# Tuning a minibinder against nitrile hydratase

The target is nitrile hydratase.

Target sequence: MSEDHGHDHAEIGPEDEHPGLQWDVSLSERAKRSLAMHELLIEKGVVTNEEVETASNNLRRRTPADGAKVVAKAWADPEFKQRLLDDAREAVYELGYSLAHDAELSVVENTKDVHHVVVCTLCSCYPSSLLGPPPDWYKSFAYRQRTVIEPRSVMREFGLELSQDIQVRVVDSSADQRYLVLPERPAGTDGLTEEQLADLVTRDSMIGVTNPLSPEGAPIS

Starting binder: MKILEIMEFGDILAFKILKDDGSEVQVEFMLNGKMLLDVDVFGDADDDEFEEILDLVIDDLYEKLR

Backbone model:
Amino acid sequence: MSEDHGHDHAEIGPEDEHPGLQWDVSLSERAKRSLAMHELLIEKGVVTNEEVETASNNLRRRTPADGAKVVAKAWADPEFKQRLLDDAREAVYELGYSLAHDAELSVVENTKDVHHVVVCTLCSCYPSSLLGPPPDWYKSFAYRQRTVIEPRSVMREFGLELSQDIQVRVVDSSADQRYLVLPERPAGTDGLTEEQLADLVTRDSMIGVTNPLSPEGAPIS
Amino acid sequence: MKILEIMEFGDILAFKILKDDGSEVQVEFMLNGKMLLDVDVFGDADDDEFEEILDLVIDDLYEKLR
């Protein structure tokens, strides 16, 4: 079987499209196209095999742990949280993180009433210095299009069902602007250290398609 | 085949390309300084079209990498 079965390929009705985040190509087809372009770049002498290997290792060293530490600090320190919401580049610099390139970073706060989800409809831009490499689904045309049109359906495919009372805000990145979601601090975390709080923060919660983990390690909501 | 738009999004250099049949392909290069970290191709393209796409963008890409 060559299909993705964790989610049943009986894509039976329009609303059962699961996961519909690869509209134009499958994940394996996009990986093959990316590999083919890499091979062509090597054949043309634009890059070497060694340069590709070095680049892959550099990208793999980027992890969401740095973003998770920023979120945990903001949960633990209301004054830092305010500075982060006011000027994210400067606030993450306090923690020793330098953002790549010149794009501004905006941190958008989730509350009990408002939930943000990040997309880049024009390309796959992403605050990779804090979140690590973007996941393949984030880069897909399906994610870019569906998140703007049906953000709740996208989140539901990640297991997040938000109350209708919560306002969903889609934030679309641009050449000058990147976004990181500050998720709501989970209940029952009053006694946790910042390191323990950071363990609850996932890459996907900083994109906004999920909530953080509960202190018991289960996805919230 | 022609370039419709060149987009620079921080560490992403993206090319939107119009194929002769009216469909679009987007090629995204993820850069760190002069290092190409990753490349993604969105849309349909066969091997001959990949070659043509690279020929269209290679000078701009090379300028970033050299």
């Amino acid at each position: 079987m060559s299909e993705d079965h964790g989610h049943d390929h009986a894509e039976i009705g329009p609303e059962d499209e699961h996961p519909g985040l690869q509209w134009d190509v499958s994940l394996s087809e996009r990986a093959k196209r990316s590999l083919a372009m890499h091979e062509l770049l090597i054949e043309k002498g634009v890059v070497t095999n060694e340069e590709v290997e070095t680049a892959s290792n550099n990208l793999r060293r980027r992890t969401p742990a740095d973003g998770a530490k920023v979120v945990a600090k903001a949960w633990a320190d209301p004054e830092f949280k305010q500075r982060l919401l006011d000027d994210a580049r400067e606030a993450v610099y306090e923690l020793g993180y330098s953002l790549a390139h010149d794009a501004e970073l905006s941190v958008v706060e989730n509350t009990k009433d408002v939930h943000h989800v990040v997309v880049c409809t024009l390309c796959s831009c992403y605050p990779s210095s804090l979140l690590g490499p973007p996941p393949d689904w984030y880069k897909s045309f399906a994610y870019r299009q569906r998140t703007v049109i049906e953000p709740r359906s996208v989140m539901r495919e990640f297991g997040l069902e938000l109350s209708q009372d919560i306002q969903v805000r889609v934030v679309d990145s641009s050449a000058d602007q990147r976004y990181l979601v500050l998720p709501e601090r989970p209940a029952g975390t009053d006694g946790l250290t910042e390191e323990q709080l950071a363990d609850l923060v996932t890459r996907d919660s900083m994109i906004g398609v999920t909530n953080p983990l509960s202190p018991e390690g289960a996805p919230i909501s | 085949m022609k370039i419709l738009e060149i987009m620079e999004f921080g560490d992403i250099l993206a090319f939107k390309i119009l194929k002769d049949d009216g469909s679009e392909v987007q090629v995204e290069f993820m850069l760190n300084g002069k290092m190409l970290l990753d490349v993604d191709v969105f849309g349909d393209a066969d091997d001959d079209e990949f070659e043509e796409i690279l020929d269209l963008v290679i000078d701009d890409l090379y300028e970033k990498l050299r």

All structures and binding effects here are model predictions, so experiments could tell a different story.

## Round 1: M30Y and G43Y

Binder Met30 grazes target Leu59, while Gly43, in a binder loop, hydrogen bonds through its backbone to target Arg33. With tyrosine at both positions, the variant scores below the starting design, which remains our reference, the best design so far. The model cannot place the variant reliably. The loop may need glycine's flexibility, but either mutation could be responsible.

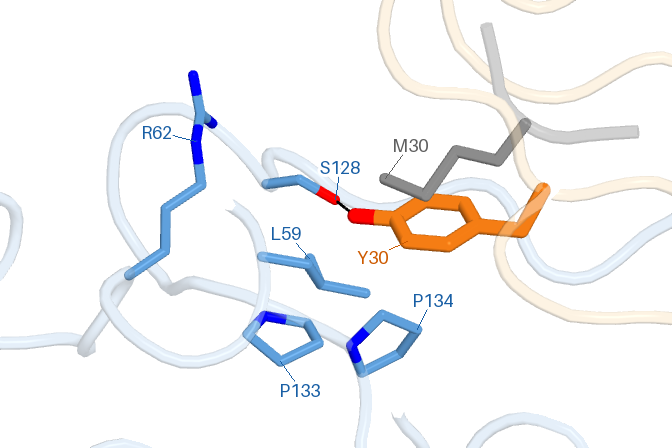
M30Y, with the old side chain gray, the new one orange, and target residues including Leu59, Ser128 and Pro134 blue. In every panel, a dashed line is a polar contact in that particular model; a bond that most other predictions lack is treated as absent in the text.

## Round 2: M35L, V41A, F42E and L54K

Binder Met35 touches target Thr54 and Ala55, and Phe42 meets target Arg30, Lys139 and Phe141. Binder Val41 and Leu54 both cover target Met37. The predicted effect is negative, and the binding mode becomes uncertain. Shrinking one hydrophobic side chain and giving two others a charge probably weakens the packing.

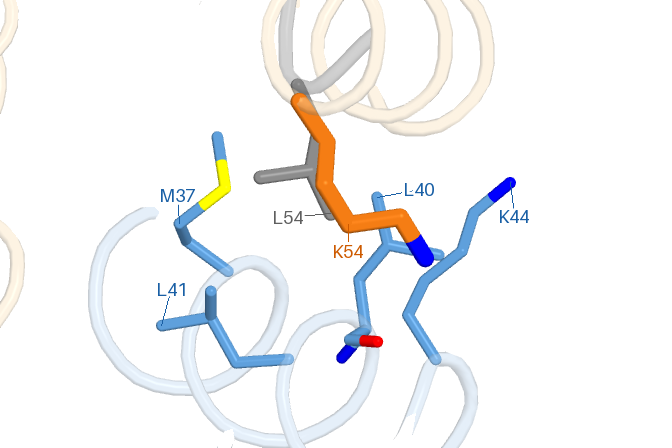
L54K, overlaid on the reference pose, beside target Met37, Leu40, Leu41 and Lys44.

## Round 3: D40L

Binder Asp40 forms a salt bridge with target Lys139. Leucine here is expected to reduce affinity, and no dependable complex emerges. Since this mutation stands alone, it suggests that the negative charge matters: leucine has a similar branched shape but cannot form an ion pair.

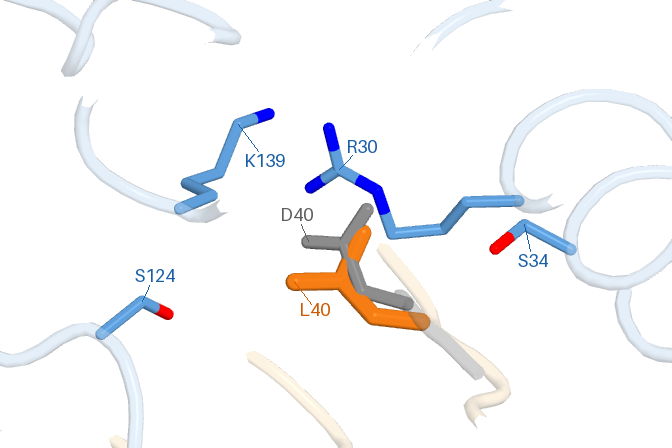
D40L with target Arg30, Ser34, Ser124 and Lys139.

## Round 4: M35I and D38Q

On the same binder strand, Met35 rests against target Thr54 and Ala55, and Asp38 lightly contacts target His38 and Leu59. The double mutant is less likely to bind, by the model. Its placement is uncertain, so contacts cannot tell us whether the added branching or the lost charge is to blame.

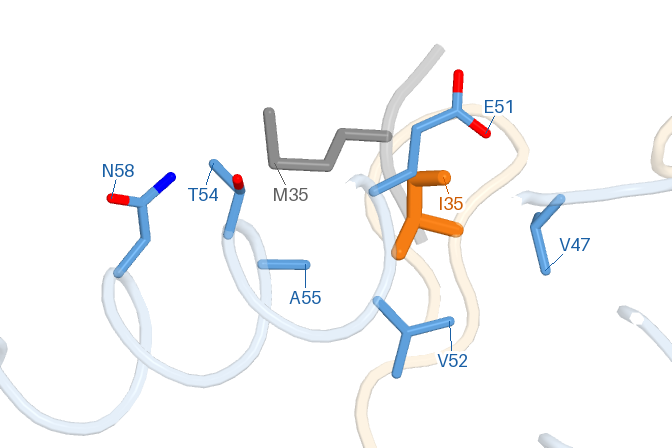
M35I near target Val47, Thr54, Ala55 and Asn58.

## Round 5: D38Y and F50W

Binder Asp38 has only glancing contacts, whereas Phe50, on the binder's helix, lies against target Arg33, Ala36 and Met37. The predicted effect is neutral, and the reference stays. Tyr38 settles against target Leu59, but Trp50 only skims target Arg33 and Met37. A gain at one site may offset a loss at the other.

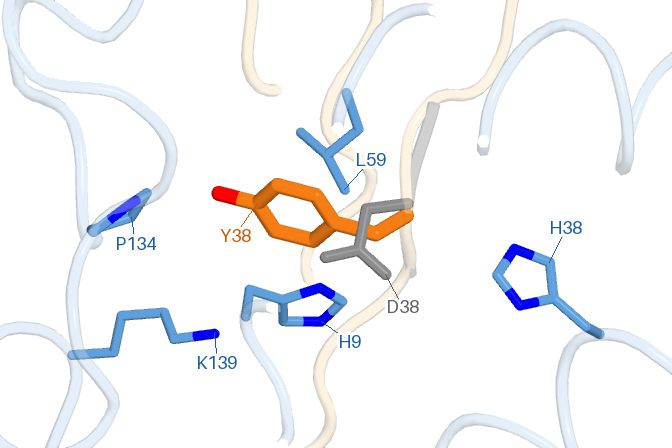
D38Y among target His38, Leu59, Pro134 and Lys139.

## Round 6: D38L and F42R

Binder Asp38, near target Leu59, loses its charge, and arginine replaces the Phe42 ring that touches target Arg30, Lys139 and Phe141. This variant scores far below the reference and has no reliable docking position. Both mutations make the strand more positive, which plausibly suits this basic patch poorly.

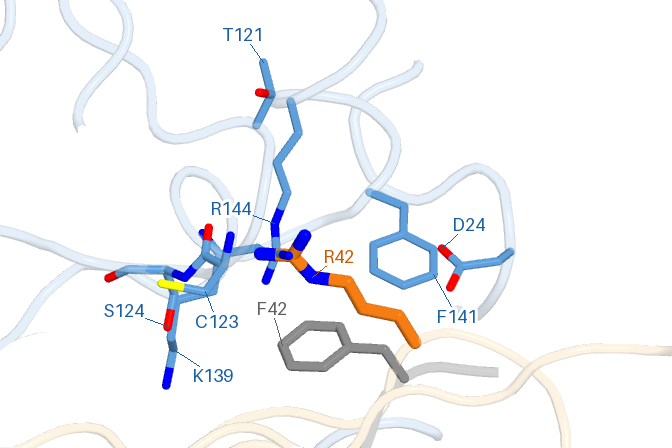
F42R, overlaid on the reference pose, near target Lys139, Phe141 and Arg144.

## Round 7: D11H, E28V, F42Y and L61M

Binder Glu28 hydrogen bonds to target Ser124 and pairs with target Arg144. Binder Asp11, Phe42 and Leu61 sit by target His101, Phe141 and Val46, respectively. The predicted effect is strongly negative, leaving the complex poorly defined. Valine cannot make Glu28's polar bonds, which makes E28V a suspect, though its effect is not isolated.

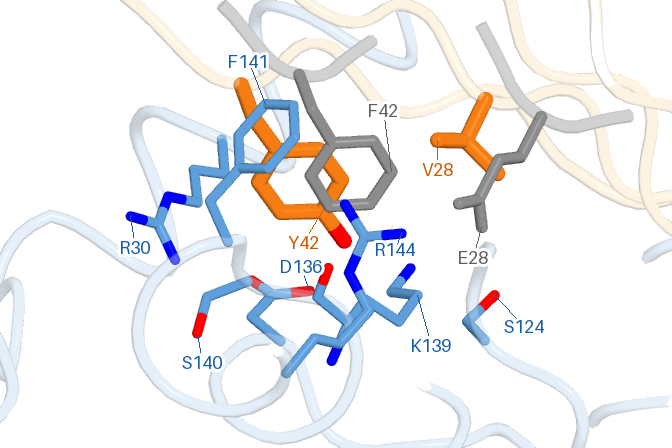
F42Y and E28V with target Ser124, Lys139, Phe141 and Arg144.

## Round 8: D11H, D38L, F50W and L54F

Binder Asp11 touches target His101, Asp38 brushes target Leu59, and Phe50 and Leu54 face the target helix around Met37. Together, the mutations are expected to reduce affinity sharply. The model finds no convincing fit. Two enlarged side chains may crowd the helix, and removing two acids could add to the cost.

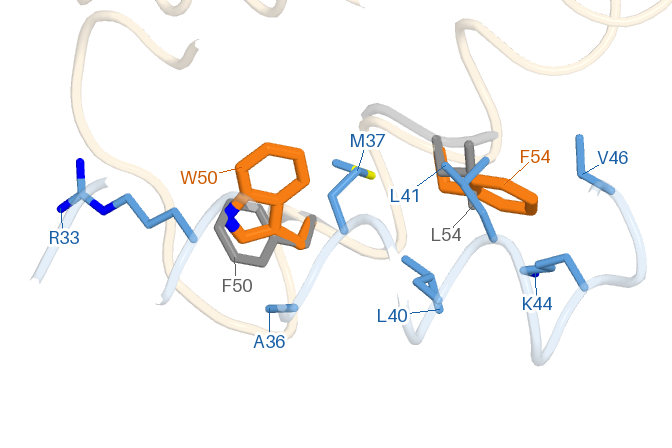
L54F and F50W, overlaid on the reference pose, facing target Arg33, Met37, Leu40 and Leu41.

## Round 9: Y62R

Tyr62, near the end of the binder's helix, has no lasting contact with the target. With arginine there, the design is far more likely to bind, by the model, and becomes the reference.

Binder Arg62 hydrogen bonds to the backbone of target Lys44 and leans on target Val46. A target helix ends here, and its exposed carbonyl oxygens probably suit a long, positive hydrogen bond donor. Elsewhere, binder Asp38 and Val41 gain hydrogen bonds to target Ser34 and Arg33, respectively, while binder Asp44 loses its salt bridge to that arginine.

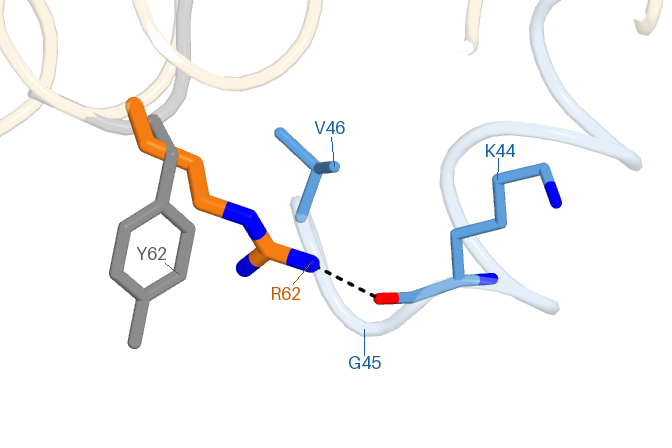
Y62R beside target Lys44, Gly45 and Val46.

## Round 10: F9D, V39A, D40E and G43E

Binder Phe9 nestles among target loop residues including Leu122, Cys123 and Cys125. Val39 covers target Met37 and His38, Asp40 pairs with target Arg30 and Lys139, and Gly43 bonds to target Asp24 and Arg33. The variant scores far below the new reference, with no trustworthy pose. Putting a charge in Phe9's largely nonpolar site is one likely cost among several.

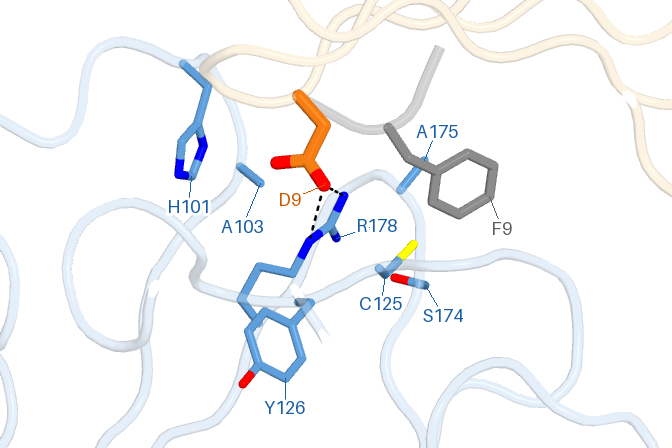
F9D amid target Cys125, Ser174, Ala175 and Arg178.

## Round 11: G10Y, V39I, I58M and L65F

Binder Gly10 lies close to target His101 and Arg178, and Val39 makes a backbone hydrogen bond to target Ser34. Ile58 and, more loosely, Leu65 touch target Val46. The predicted effect is strongly negative.

Tyr10 reaches target Asp102 and Ala103, and Met58 and Phe65 both contact target Val46. However, binder positions 9 and 39 lose their backbone hydrogen bonds. The added bulk may push the binder out of alignment.

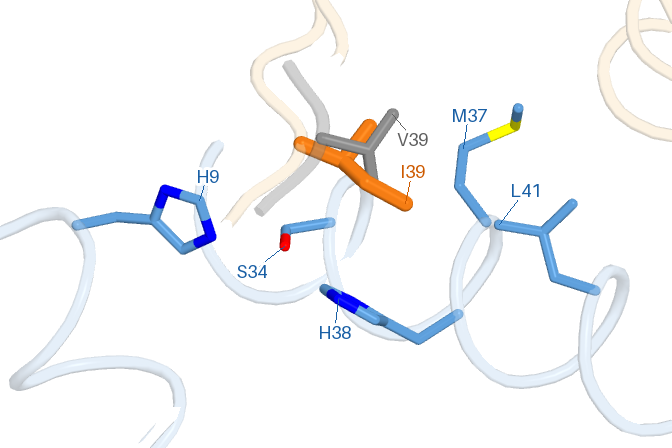
V39I with target Ser34, Met37, His38 and Leu41.

## Round 12: E28F and M35L

Binder Glu28 bonds to target Ser124 and Arg144, while Met35 touches target Ala55. By the model, the mutant is much less likely to bind, and its position is unresolved. As in round 7, a nonpolar residue replaces Glu28, hinting that its polar network matters, although M35L may contribute.

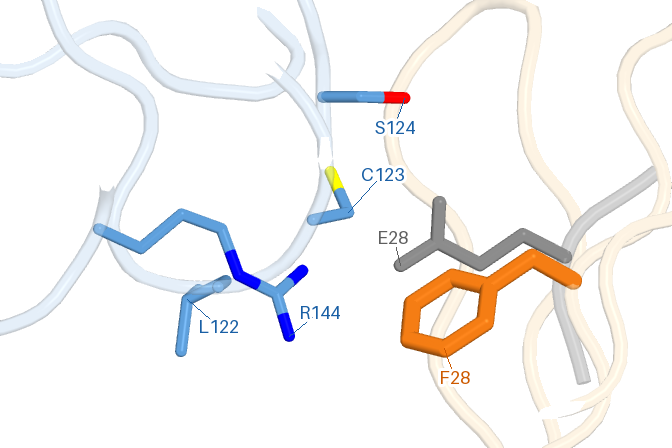
E28F beside target Leu122, Cys123, Ser124 and Arg144.

## Round 13: I58Y and R62Y

Binder Ile58 and Arg62 both engage target Lys44 and Val46. Two tyrosines in their place are expected to reduce affinity greatly. Tyr58 keeps only the Val46 contact, and Tyr62 finds no steady partner. Undoing round 9 probably explains much of the drop.

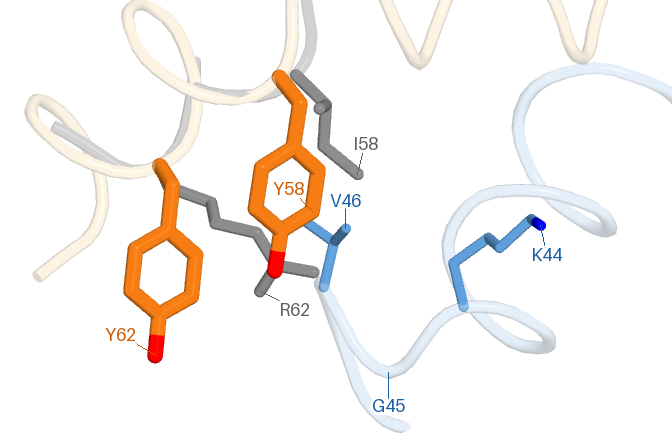
I58Y and R62Y with target Lys44, Gly45 and Val46.

## Round 14: N32E and L65M

Binder Asn32 sits loosely by target Asn58, Arg62 and Ala100, and Leu65 just reaches target Val46. The predicted effect is positive, and both mutations join the reference.

Glu32 forms a salt bridge with the target's Arg62 and contacts its Ala100, while Met65 rests more fully on target Val46. Charge pairing and a flexible hydrophobic side chain could each help, but this round cannot divide the credit.

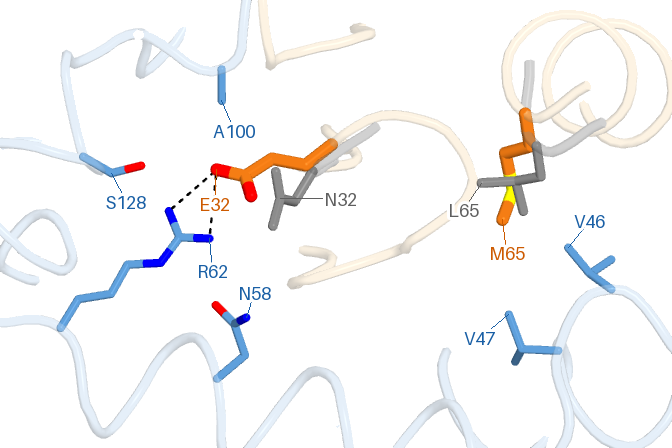
N32E and L65M with target Val46, Asn58, Arg62 and Ala100.

## Round 15: F50L

Binder Phe50 lies against target Arg33, Ala36 and Met37. Leucine scores about level with the reference, which keeps Phe50. Leu50 gives up target Ala36 but retains Arg33 and Met37, suggesting that an aromatic ring is dispensable here.

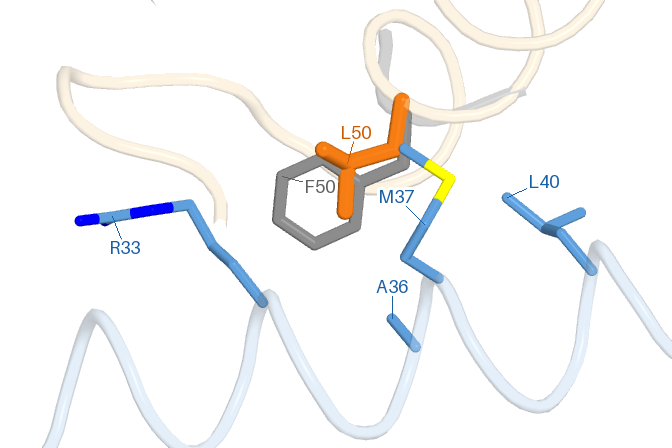
F50L facing target Arg33, Ala36, Met37 and Leu40.

## Round 16: E32N and G43K

Binder Glu32 pairs with target Arg62, and the backbone of Gly43 bonds to target Arg33. The variant scores far below the reference and cannot be placed with confidence. Asparagine cannot keep the salt bridge, but earlier designs docked with Asn32, so a lysine near positive Arg33 may do additional harm.

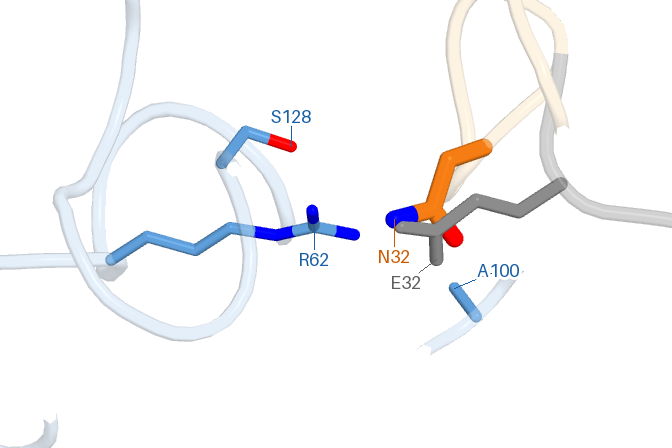
E32N, overlaid on the reference pose, near target Arg62, Ala100 and Ser128.

## Round 17: E32M and D38Q

In the reference, binder Glu32 and Asp38 form salt bridges with target Arg62 and Lys139, respectively. Neutralizing both is expected to reduce affinity substantially. Met32 touches target His101 and Gln38 stays against target Leu59, but both bridges disappear. Packing alone seems a poor substitute for this pair of charges.

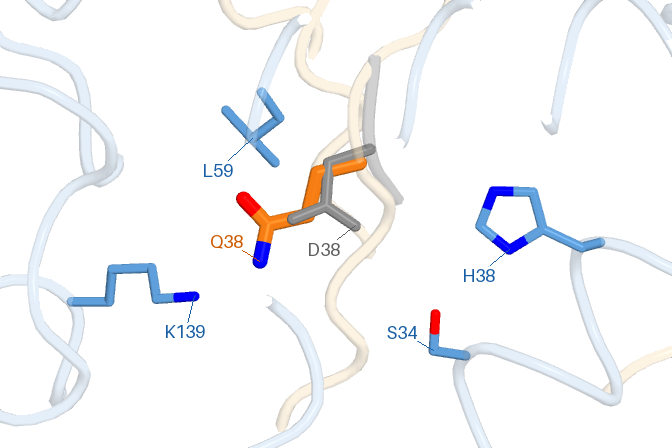
D38Q with target Ser34, His38, Leu59 and Lys139.

## Round 18: E8D, I12W, M30Y and F50L

Binder Glu8 grazes target Ala175, and Ile12 touches target Cys123 and Cys125. Met30 now meets target Leu59 and Pro134, while Phe50 faces the helix around target Met37. The combination scores far above the reference and replaces it.

Trp12 keeps both cysteine contacts and extends to target Ser124 and Pro134. Tyr30 holds target Leu59 and adds a hydrogen bond to target Ser128. These rings are the likeliest contributors, since Asp8 remains peripheral and F50L alone was neutral. Neither is tested alone, however, and M30Y also appeared in round 1, where the partner mutation and background differed.

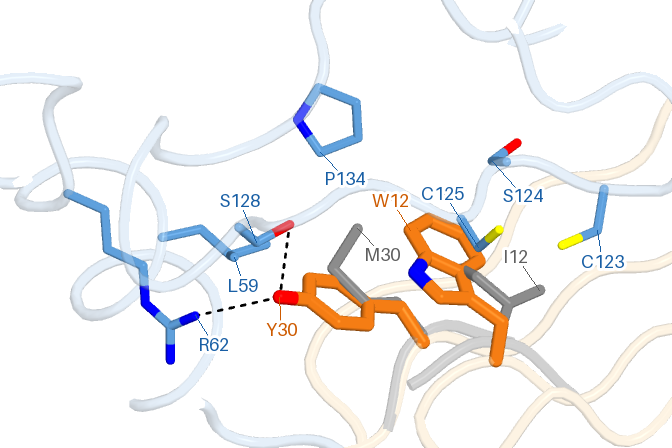
I12W and M30Y with target Leu59, Cys123, Cys125, Ser128 and Pro134.

## What this target wants from a binder

The best design comes from round 18 and scores far above the start. It carries E8D, I12W, M30Y, N32E, F50L, Y62R and L65M.

Final binder: MKILEIMDFGDWLAFKILKDDGSEVQVEFYLEGKMLLDVDVFGDADDDELEEILDLVIDDLREKMR

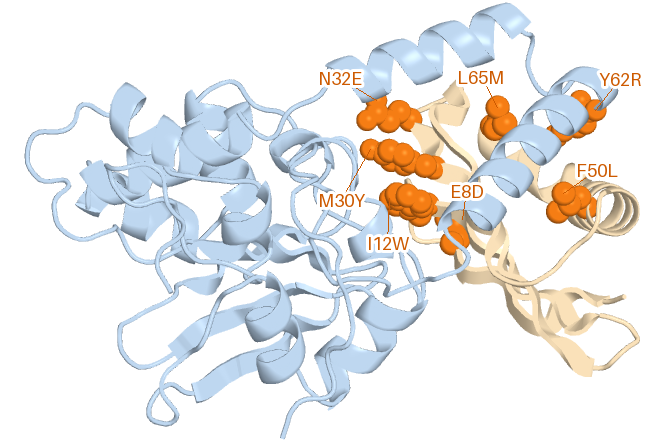
The final complex, with the target pale blue, the binder pale orange and side chains that differ from the start as orange spheres.

The predictions favor aromatic binder residues, Phe9 and Trp12, against the target loop containing Cys123 and Cys125, along with Tyr30 by target Ser128 and Phe42 by target Phe141. Along the target helix around Met37 and the loop at Val46, they favor medium-sized hydrophobic side chains: binder Val39, Val41, Leu54, Ile58 and Met65, with leucine or phenylalanine at position 50.

They also favor acids opposite the target's basic residues. Binder Glu28 pairs with target Arg144, Glu32 with target Arg62, Asp38 and Asp40 with target Lys139, and Glu51 and Asp55 with target Lys44. The clearest gain from a single mutation is binder Arg62, which reaches the backbone at the end of a target helix.

The model's results argue against stripping the acids at binder positions 28, 32 and 40, putting charges at 9, 42 or 54, replacing Gly43, or enlarging several packed side chains at once. Apart from the loss of Asp40, these warnings rest on combined mutations, so the cost of each remains an inference.